Biochemist: The target is a DUF3037 domain-containing protein from Eubacteriales, and its sequence is MFDIDYSILCHYPSLVSKDCITLAVLLFNKDTNETALISTKNWNRVRSFNDDLDIDLIKLQLEGIKDEIVDIAKSPKFSLEKYTKFYVNDLKFTEIISIKADNFEDFVKECSRQYLISDFNKSERPSKDEQLSFIKKYLKNGNIECNHNIIKGYFNENICFDFVIDDYAFKLFRFEGRKETRLIRTVKDWAYDAIKLKNKYKIVFITDIDFEQKDNYKTLYNILNEEAFKILNFNEVISFVQSINSKQVVDI
The starting binder, a 67-residue minibinder, is GLRREIERLAEEVENAANESLKHQARPSLYQLEKALANGGDLSPREMEKLMARLRQLIAEDREEQRQ

Structure prediction before any mutation:
């Protein structure tokens, strides 16, 4: 398998909230020095997110990053971490995600589907099961195993989280394209479970959209956020799990 | 002209003291230099946007050095 580092480029409008929108994924194959930058193709969504943003400038900057990294990645001194840490303003890269994959080009395509889902027709987007399989596969490639995902609730009922790692229990919510009444019911049930399980588990909710930019989802996000140990965007999940696993090793 | 101004901006970026601003400027420089070499992949407005970005970053670097 190849060792691949990647990071997700996000835009943060500092004037309104700490919300963000994903613009691109930057990837580096540490074994071959191959690079890829996958940019969003849905600039109407970006413009709707922040209408003050100079879209033409951002597109030029993304092409510049793509061109520069092809050249500098040839150096044995190159580090994706060092490159991305310089982006500290309204365009920021996530912390580096390090994974092992069998094929770089196939992984690049999967990152496009998983992190830039708004670029795809609904029939081509990953299902919830495909999103979870993506997370679990690359955690397993990094030797992070999931625990039993069924937890007893307050009434001794079985509560099926999407995956569990030590005392962290994870649940992915798919909000985009769902009916509001069904979302409300689901969110209330999970918020109740989170309240009742706080003593034994750190409940982590994962979301697939930017809640703070869509008023109809803002209340649902706030309910989940109040009761969860943490809410993550989908692009934060692998690095978050890796950080808890590393912290446990250091603490011992 | 335009080539001279881009060359001047490139020199100022290379001499910048703030590593983050210097590194953030390089993608814009790559695009400008590519356009000069290839005879105009960029429109005049696109070139102006990149040059304005470079001037902004250089000005931020110089302001930090004065403080």
């Amino acid at each position: 398998m190849f060792d691949i580092d990647y990071s997700i480029l996000c835009h943060y409008p500092s004037l309104v909230s700490k919300d963000c929108i994903t613009l691109a994924v930057l990837l580096f194959n540490k074994d071959t020095n191959e690079t890829a930058l996958i940019s969003t193709k849905n600039w109407n969504r970006v413009r709707s997110f922040n209408d003050d943003l100079d879209i033409d400038l951002i597109k030029l900057q993304l092409e510049g990053i793509k061109d520069e990294i092809v050249d500098i990645a040839k150096s044995p001194k190159f580090s994706l971490e060092k490159y991305t840490k310089f982006y500290v303003n309204d365009l920021k890269f996530t912390e580096i995600i390090s994974i092992k994959a069998d094929n770089f080009e196939d992984f690049v395509k999967e990152c496009s589907r998983q992190y830039l889902i708004s670029d795809f027709n609904k029939s081509e987007r990953p299902s919830k099961d495909e999103q979870l399989s993506f997370i679990k596969k690359y955690l397993k490639n990094g030797n992070i195993e999931c625990n039993h995902n069924i937890i007893k609730g307050y009434f001794n009922e079985n509560i099926c989280f999407d995956f569990v790692i030590d005392d962290y229990a994870f649940k992915l919510f798919r909000f985009e394209g769902r009916k509001e009444t069904r979302l409300i019911r689901t969110v209330k049930d999970w918020a109740y479970d989170a309240i009742k399980l706080k003593n034994k588990y750190k409940i982590v909710f994962i979301t697939d959209i930017d809640f703070e930019q869509k008023d109809n989802y803002k209340t649902l996000y706030n309910i989940l956020n109040e009761e969860a140990f943490k809410i993550l965007n989908f692009n934060e999940v692998i690095s978050f799990v890796q950080s808890i696993n590393s912290k446990q090793v250091v603490d011992i | 002209g335009l080539r001279r101004e881009i060359e001047r901006l490139a020199e100022e970026v290379e001499n910048a003291a703030n590593e983050s601003l210097k590194h953030q400027a390089r993608p814009s420089l790559y695009q400008l230099e590519k356009a000069l070499a290839n005879g105009g992949d960029l429109s005049p407005r696109e070139m102006e946007k990149l040059m304005a970005r470079l001037r902004q970053l250089i000005a931020e670097d110089r302001e930090e050095q004065r403080q």
Structures and outcomes alike are computed here, read from how a model scores the interface, not measured. Round one is Gln31 to Phe, on the binder's second helix, where Gln31 lies against the target's Glu63 and Gly64. I'm tempted to drop it from the panel. Would that mean missing a better binder?

Structural biologist: No, drop it; predicted binding declines sharply, and the starting design stays the running best. Phe31 still contacts Glu63 and Gly64, while binder residues Glu19 and Ser20 pick up contacts with the target's Phe86. Contact alone therefore doesn't account for the loss. A plausible reason is polarity: a greasy ring is a poor match for a spot beside acidic Glu63.

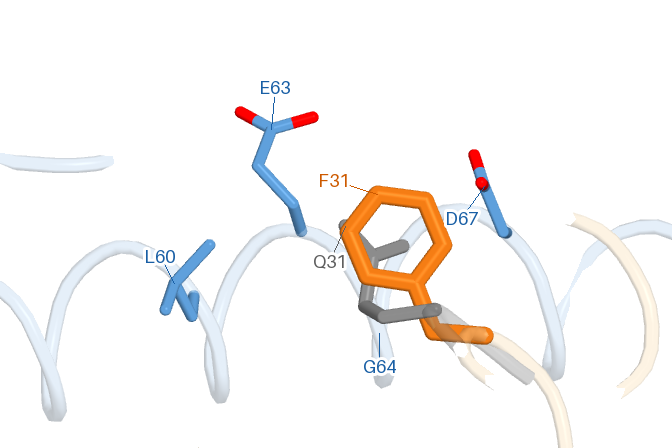
Gln31 to Phe, with the old side chain in gray, the new one in orange and target residues Leu60, Glu63, Gly64 and Asp67 in blue. These views use one predicted model apiece and draw its polar contacts as dashes; the description keeps to bonds found in a majority of the models.

Biochemist: Next is Gln24 to Asp, also on helix 2. Gln24's side chain hydrogen-bonds to the backbone of the target's Phe86 and rests against Tyr87. Would ordering this substitution give me a better binder than I have now?

Structural biologist: No, a much worse binder is predicted, so the running best is unchanged. Asp24 makes only faint contact with Gln61, Phe86 and Val88, and the hydrogen bond to Phe86 is gone. Binder Arg26 gains a salt bridge with the target's Glu68, which evidently doesn't compensate. The likely reason is that Asp is shorter and negatively charged, so it replaces neither the reach nor the neutral polarity of Gln.

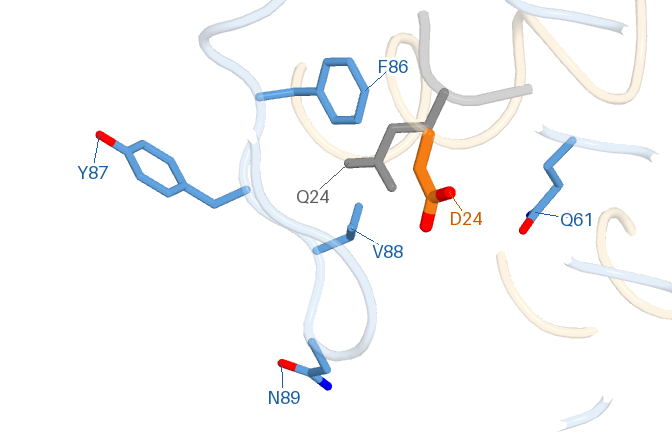
Gln24 to Asp, shown with target residues Gln61, Phe86, Tyr87, Val88 and Asn89.

Biochemist: Back to position 31, this time Gln31 to His. The starting Gln is still there, against Glu63 and Gly64. Is the His variant worth pursuing for binding?

Structural biologist: No, it is predicted to bind worse, and the running best stands. His31 keeps both neighbors, adds Leu60, and hydrogen-bonds to Leu60's backbone. Ser20 gains a hydrogen bond to the backbone of Phe86, and Lys49 touches Leu60. On paper that is a richer set of contacts, so they don't explain the decline. Perhaps the flat ring simply suits this spot less well than Gln's slim, flexible amide, which would also fit the Phe result.

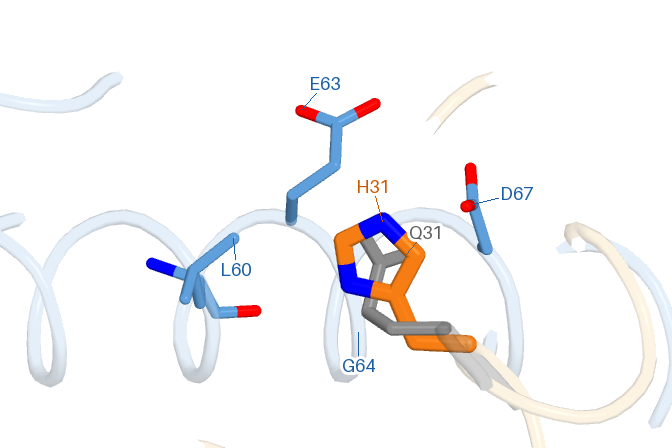
Gln31 to His, shown with target residues Leu60, Glu63, Gly64 and Asp67.

Biochemist: Now helix 3. Lys49 forms a salt bridge with the target's Asp54 and lies against Asp56. Give a verdict on Lys49 to Arg: tighter, looser, or same binding?

Structural biologist: Looser, by prediction, so Lys49 stays in the running best. Arg49 holds the salt bridge to Asp54 and adds one to Asp56, yet the design still loses ground. Positive charge is kept, so charge can't be the problem. Arg's bulkier head group may be harder to accommodate, but the contacts themselves don't show why.

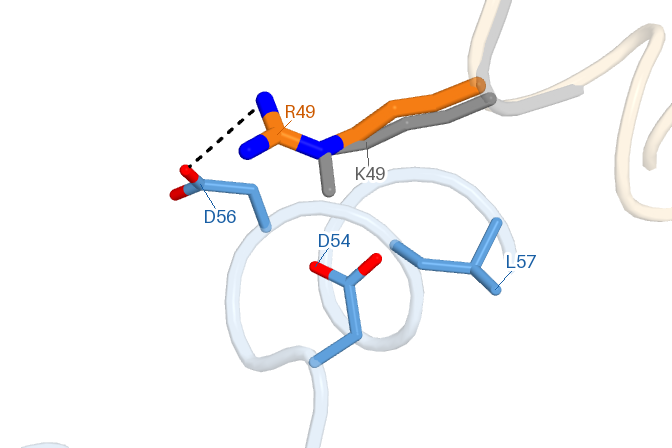
Lys49 to Arg, shown with target residues Asp54, Asp56 and Leu57.

Biochemist: Tyr30 to Lys is the next substitution. On helix 2, Tyr30 rests on the target's Glu68 and hydrogen-bonds to Asp71. I'm tempted to drop this one from the panel. Would that mean missing a better binder?

Structural biologist: No, it is predicted to bind about the same, and the running best is kept. Lys30 touches Asp67 and Glu68 and forms a salt bridge with Asp71, while Gln31 gains a hydrogen bond to Asp67. Opposite charges make those contacts sensible. Their failure to improve the prediction suggests that an added charge pair here buys little, perhaps because both partners must give up water to form it.

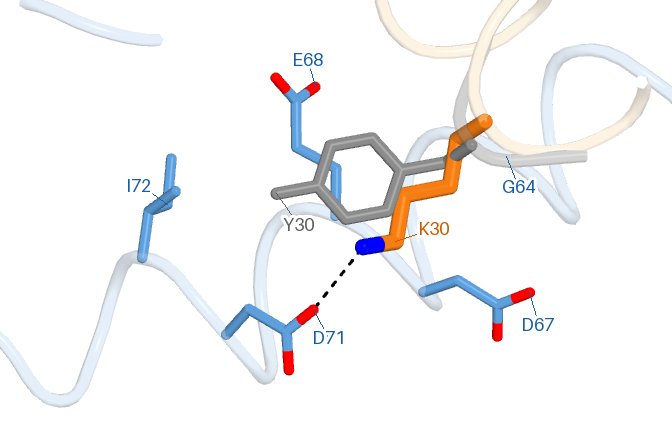
Tyr30 to Lys, shown with target residues Gly64, Asp67, Glu68, Asp71 and Ile72.

Biochemist: Same position, Tyr30 to His. Tyr30 is back in place, with its contact to Glu68 and hydrogen bond to Asp71. Would ordering the His version give me a better binder than I have now?

Structural biologist: No, an equivalent binder is predicted, and Tyr30 remains in the running best. His30 only grazes Asp71. Around it, Pro27 now reaches Glu68, and Gln31 hydrogen-bonds to Leu60's backbone but lets go of Glu63. Since the hydrogen bond to Asp71 disappears at no clear cost, Tyr30's polar contact probably contributes little.

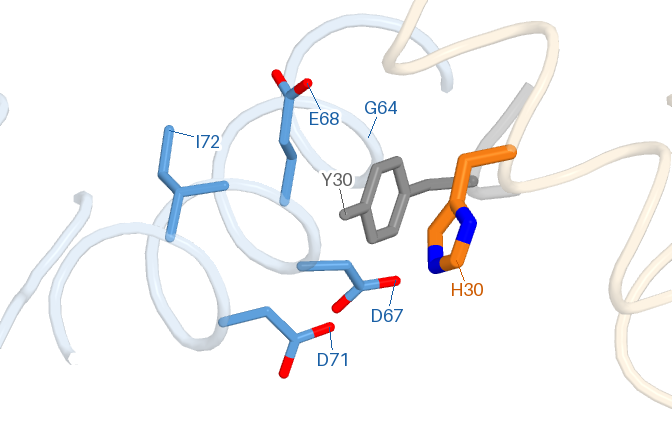
Tyr30 to His, shown with target residues Gly64, Asp67, Glu68, Asp71 and Ile72.

Biochemist: Consider Pro27 to Ile. Pro27 sits on helix 2 against the target's Gly64 and Ile65. Is the Ile variant worth pursuing for binding?

Structural biologist: No, it is predicted to bind far worse, and the running best keeps Pro27. Ile27 still meets Gly64 and Ile65, so the local contact survives. The neighbors shift: His23 touches Tyr83, Gln31 trades its contact with Glu63 for a hydrogen bond to Leu60's backbone, and Gln24 loses its hydrogen bond to Phe86's backbone. Ile is non-polar like Pro but bulkier and differently shaped, which may be enough to disturb that arrangement.

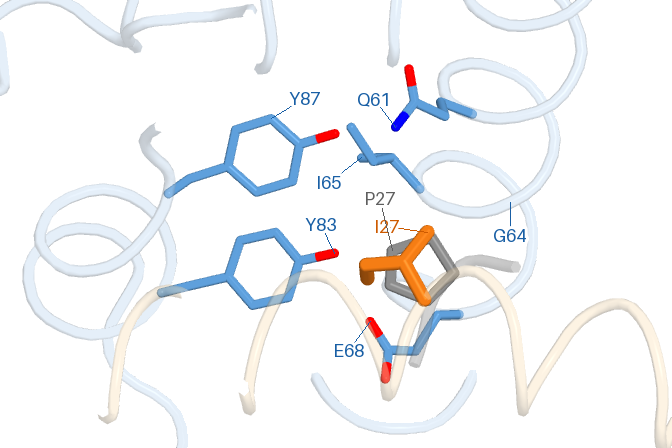
Pro27 to Ile, shown with target residues Gln61, Gly64, Ile65, Glu68, Tyr83 and Tyr87.

Biochemist: Position 30 again: Tyr30 to Val. The residue being replaced still touches Glu68 and hydrogen-bonds to Asp71. Give a verdict: tighter, looser, or same binding?

Structural biologist: Tighter, by prediction, so this substitution is carried forward and Val30 joins the running best. Val30 has only light contact with Gly64, Asp67 and Glu68, and the hydrogen bond to Asp71 is gone. New contacts therefore don't explain the gain. A small side chain may relieve a demand that the larger Tyr, Lys and His all make on this spot, though that is inference.

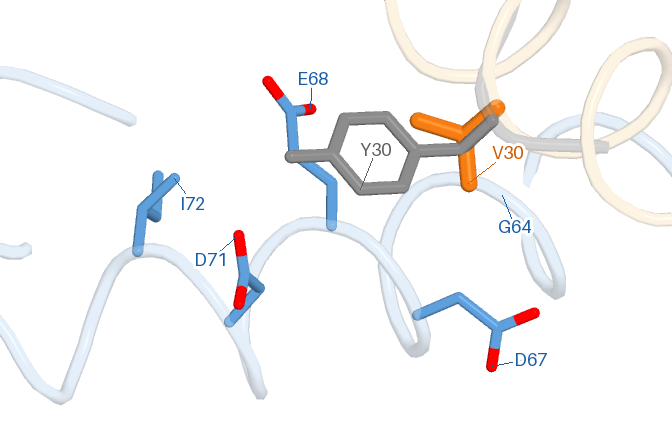
Tyr30 to Val, shown with target residues Gly64, Asp67, Glu68, Asp71 and Ile72.

Biochemist: With Val30 in place, take Glu19 to Ser. Glu19 is on helix 2 and only lightly meets the target's Phe86. I'm tempted to drop this from the panel. Would that mean missing a better binder?

Structural biologist: No, drop it; predicted binding declines, and the Val30 design remains the running best. Ser19 has the same light touch on Phe86, but neighboring Ser20 loses its contact with that residue. The substitution also removes a negative charge, which may matter more than so slight a contact. The contacts alone leave the cause open.

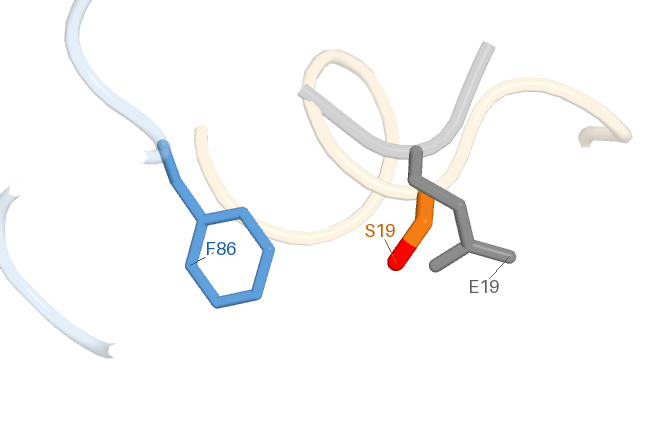
Glu19 to Ser, shown with target residue Phe86.

Biochemist: His23 to Tyr comes next. His23 lies on helix 2 with its ring against the target's Phe86. Would ordering it give me a better binder than I have now?

Structural biologist: No, a much worse binder is predicted, and His23 stays. Tyr23 covers Phe86 and also reaches Tyr83. Glu19 and Ser20 both gain contacts with Phe86, Ser20's being a hydrogen bond to its backbone, and Arg26 meets Glu68. More contact with a far poorer prediction is a useful warning. Tyr is aromatic too, so its greater size is one possible culprit, but the contacts don't settle it.

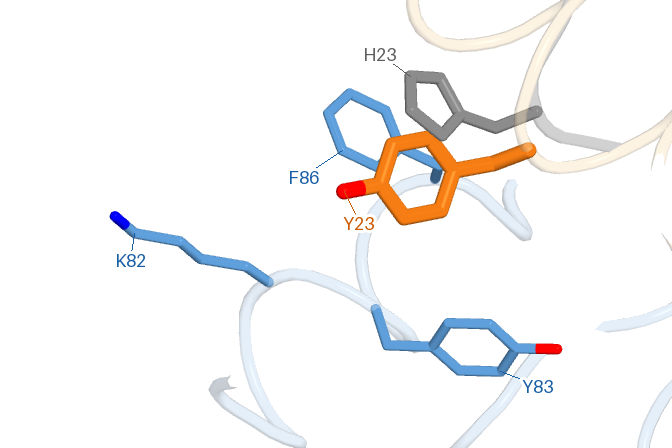
His23 to Tyr, shown with target residues Lys82, Tyr83 and Phe86.

Biochemist: Now Lys34 to Gln, further along helix 2. Lys34 forms a salt bridge with the target's Asp67. Is the Gln variant worth pursuing for binding?

Structural biologist: No, it is predicted to bind far worse, so the running best is unchanged. The model can't settle on a reliable placement of this variant against the target, which leaves no new contacts to interpret. The likeliest reason is charge: Gln is polar but neutral, so it can't replace Lys in a salt bridge with Asp67.

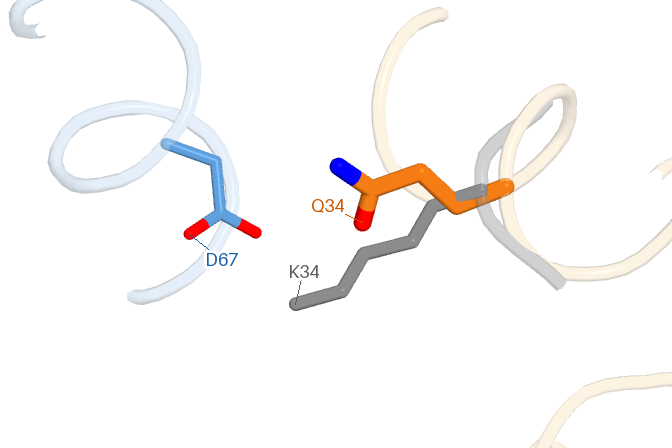
Lys34 to Gln, shown with target residue Asp67.

Biochemist: On helix 3, Glu46 rests against the target's Leu60. Give a verdict on Glu46 to Leu: tighter, looser, or same binding?

Structural biologist: The same, by prediction, and the running best keeps Glu46. Leu46 moves its contact to Asp56, while binder Leu42 takes up Leu60. Glu19 touches Phe86, and Gln24's backbone hydrogen-bonds to Gln61. Against that, Lys49 loses its contacts with Asp54 and Asp56. Those gains and losses may roughly cancel; a non-polar side chain beside an acidic Asp is hardly an ideal pairing.

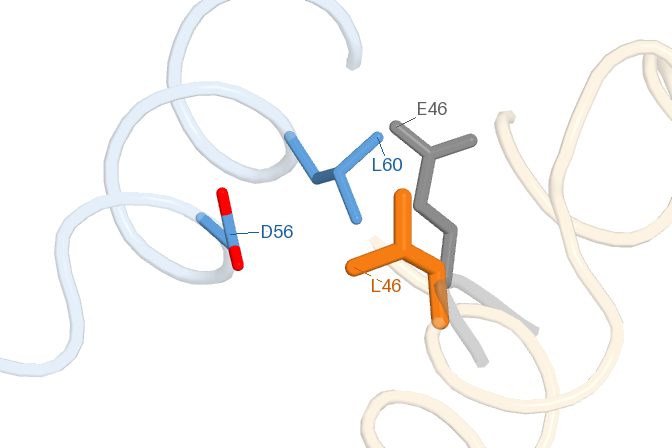
Glu46 to Leu, shown with target residues Asp56 and Leu60.

Biochemist: Gln31 to His returns, now alongside Val30. In this running best, Gln31 hydrogen-bonds to Asp67 and to Glu63's backbone, and lies against Glu63 and Gly64. I'm tempted to drop it from the panel. Would that mean missing a better binder?

Structural biologist: No, drop it; predicted binding falls sharply, a larger loss than the same substitution showed beside Tyr30. Gln31 therefore stays. His31 contacts Leu60 and Glu63 and hydrogen-bonds to Leu60's backbone, but both of Gln31's hydrogen bonds are gone. Ser20 swaps its packing against Phe86 for a hydrogen bond to that residue's backbone, and Lys34 lies against Asp67. With more polar contacts to lose, the bigger penalty is reasonable.

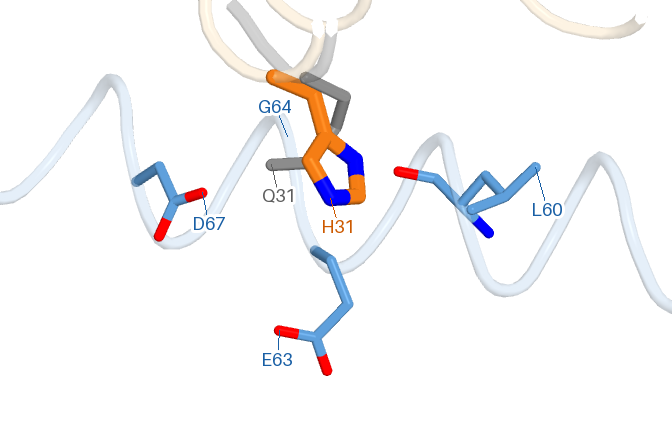
Gln31 to His in the Val30 background, shown with target residues Leu60, Glu63, Gly64 and Asp67.

Biochemist: Lys49 to Asn is the next round. Lys49 touches Asp54 and Asp56 on the target and forms a salt bridge with Asp54. Would ordering the Asn version give me a better binder than I have now?

Structural biologist: No, a much worse binder is predicted, and Lys49 is retained. No dependable placement emerges for the complex, so there are no new contacts to discuss. Asn is shorter and uncharged, so it can't form the salt bridge to Asp54. That is the probable reason, and it agrees with Arg, which keeps the charge, having the milder predicted loss.

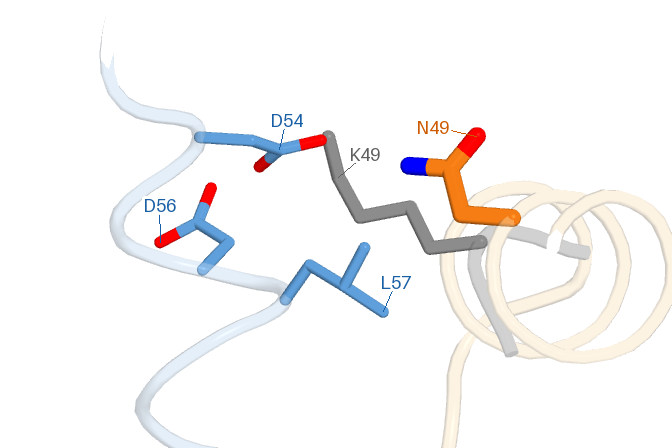
Lys49 to Asn, shown with target residues Asp54, Asp56 and Leu57.

Biochemist: Glu19 to Gly revisits the light contact with the target's Phe86. Is this variant worth pursuing for binding?

Structural biologist: No, it is predicted to bind far worse, and Glu19 stays in the running best. Gly19 still just brushes Phe86. Ser20 exchanges its packing against Phe86 for a hydrogen bond to the backbone there, and Pro27 gains contact with Gln61. Like Ser, Gly removes the negative charge; it also makes a helix more flexible, which may be why the predicted loss is larger.

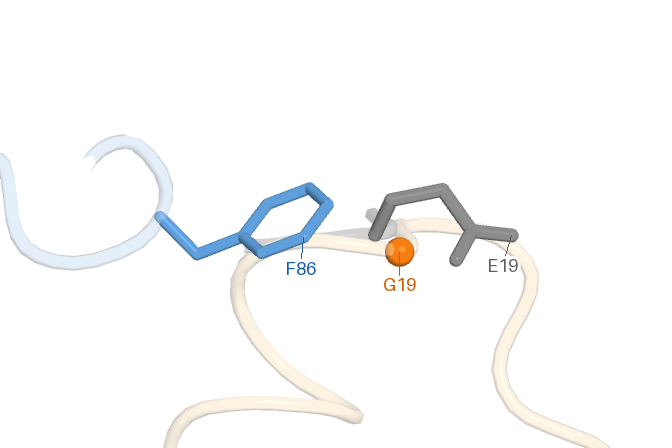
Glu19 to Gly, shown with target residue Phe86.

Biochemist: Pro27 to Tyr puts a large aromatic where Pro27 lies against the target's Gly64 and Ile65. Give a verdict: tighter, looser, or same binding?

Structural biologist: Much looser, by prediction, so Pro27 is kept. The model finds no trustworthy arrangement of the two chains, and no new contacts can be read. Size is the likely reason: Tyr is much larger than Pro, and the smaller step up to Ile was already predicted to be costly.

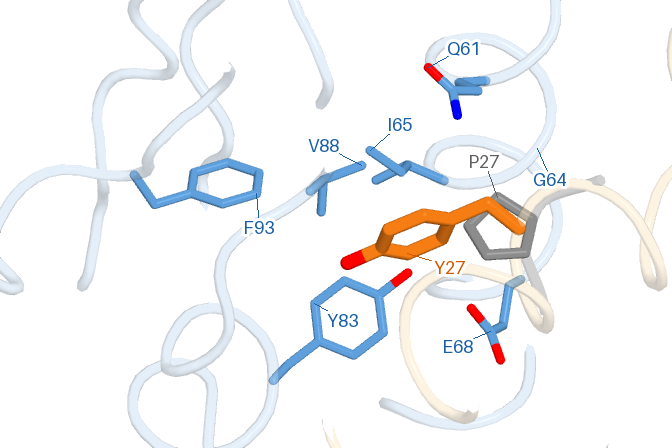
Pro27 to Tyr, shown with target residues Gln61, Gly64, Ile65, Glu68, Tyr83, Val88 and Phe93.

Biochemist: Ser28 to Phe is also on helix 2. Ser28 has only a slight contact with the target's Gln61. I'm tempted to drop it from the panel. Would that mean missing a better binder?

Structural biologist: Yes, keep it; it is predicted to bind better, and Phe28 joins Val30 in the running best. Phe28 lies against Leu57 and Gln61, and Lys49 gains a salt bridge with Asp56, although Ser20 loses its packing against Phe86. The probable reason is that a small polar side chain has given way to a large non-polar one that can cover Leu57.

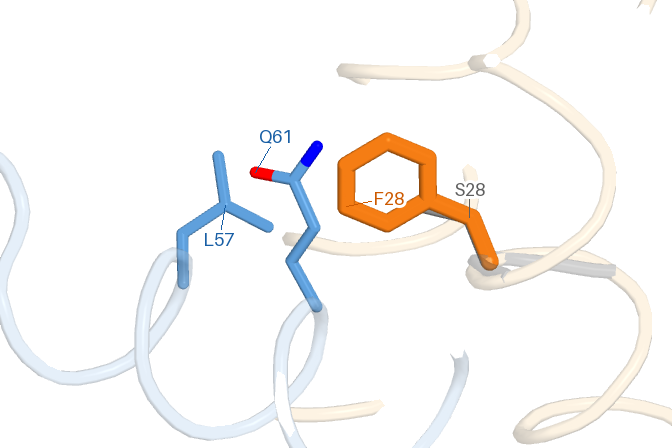
Ser28 to Phe, shown with target residues Leu57 and Gln61.

Biochemist: With Phe28 and Val30 both present, consider Ser20 to Phe. Ser20 makes only marginal contact with the target's Phe86 and Val88. Would ordering it give me a better binder than I have now?

Structural biologist: No, an equivalent binder is predicted, so Ser20 stays. Phe20 lies firmly against Phe86 and Val88, and Gln31 hydrogen-bonds to Glu63's backbone, but Gln24 loses its packing against Phe86. The new non-polar contact may be offset by that loss.

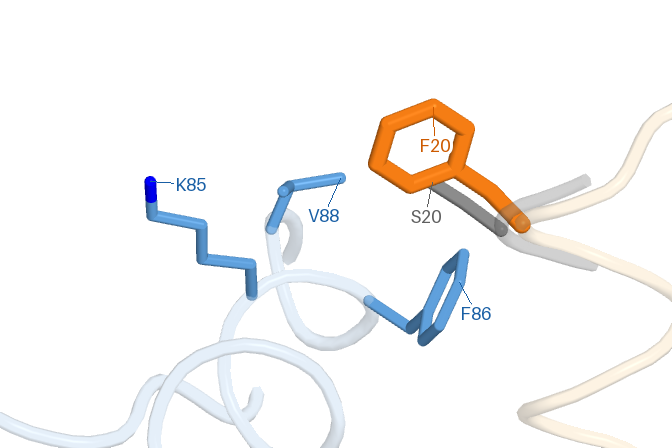
Ser20 to Phe, shown with target residues Lys85, Phe86 and Val88.

Biochemist: Which design finishes as the overall best?

Structural biologist: The one carrying Tyr30 to Val and Ser28 to Phe, predicted to bind far better than the starting design. Its sequence is GLRREIERLAEEVENAANESLKHQARPFLVQLEKALANGGDLSPREMEKLMARLRQLIAEDREEQRQ

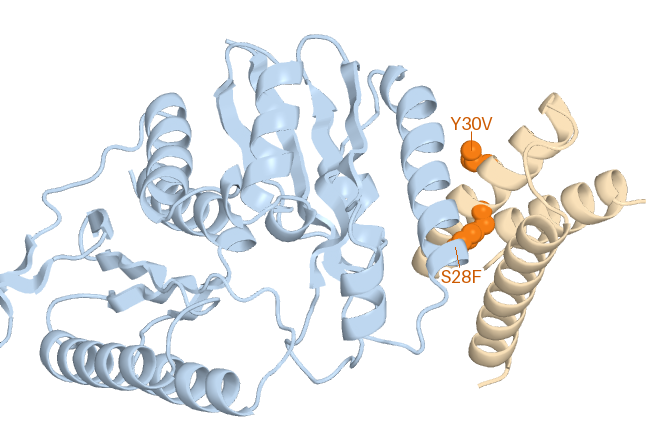
The whole final complex, with the target in pale blue, the binder in pale orange and the side chains that differ from the start as orange spheres.

Biochemist: So what does this target want from a binder?

Structural biologist: The predictions favor matching each part of the surface in kind. Opposite the target's acidic residues, keep positive charge: Lys34 for Asp67, and Lys49 for Asp54 and Asp56. Neutral replacements are predicted to be very costly at both, and even Arg falls short at 49.

Keep Gln at 24 and 31. Gln24 reaches Phe86's backbone, and Gln31 serves the stretch around Glu63, Gly64 and Asp67; the replacements tried at either position are all predicted to lose. Keep compact Pro27 against Gly64 and Ile65, and His23 against Phe86, since bulkier side chains there fare far worse. Retain Glu19 too, though its slight contact doesn't explain why.

Place a large non-polar side chain at 28, where Phe covers Leu57. At 30, small, non-polar Val is favored over Tyr, Lys or His, for reasons the contacts leave unclear. Positions 20 and 46 look tolerant: one non-polar replacement at each leaves predicted binding about level. Arg45, Leu50 and Arg53 also touch the target in the final model, but no substitution tests them.

Above all, avoid judging a substitution by how many contacts it adds. Tyr23, Arg49 and His31 all gain some, and all are predicted to bind worse.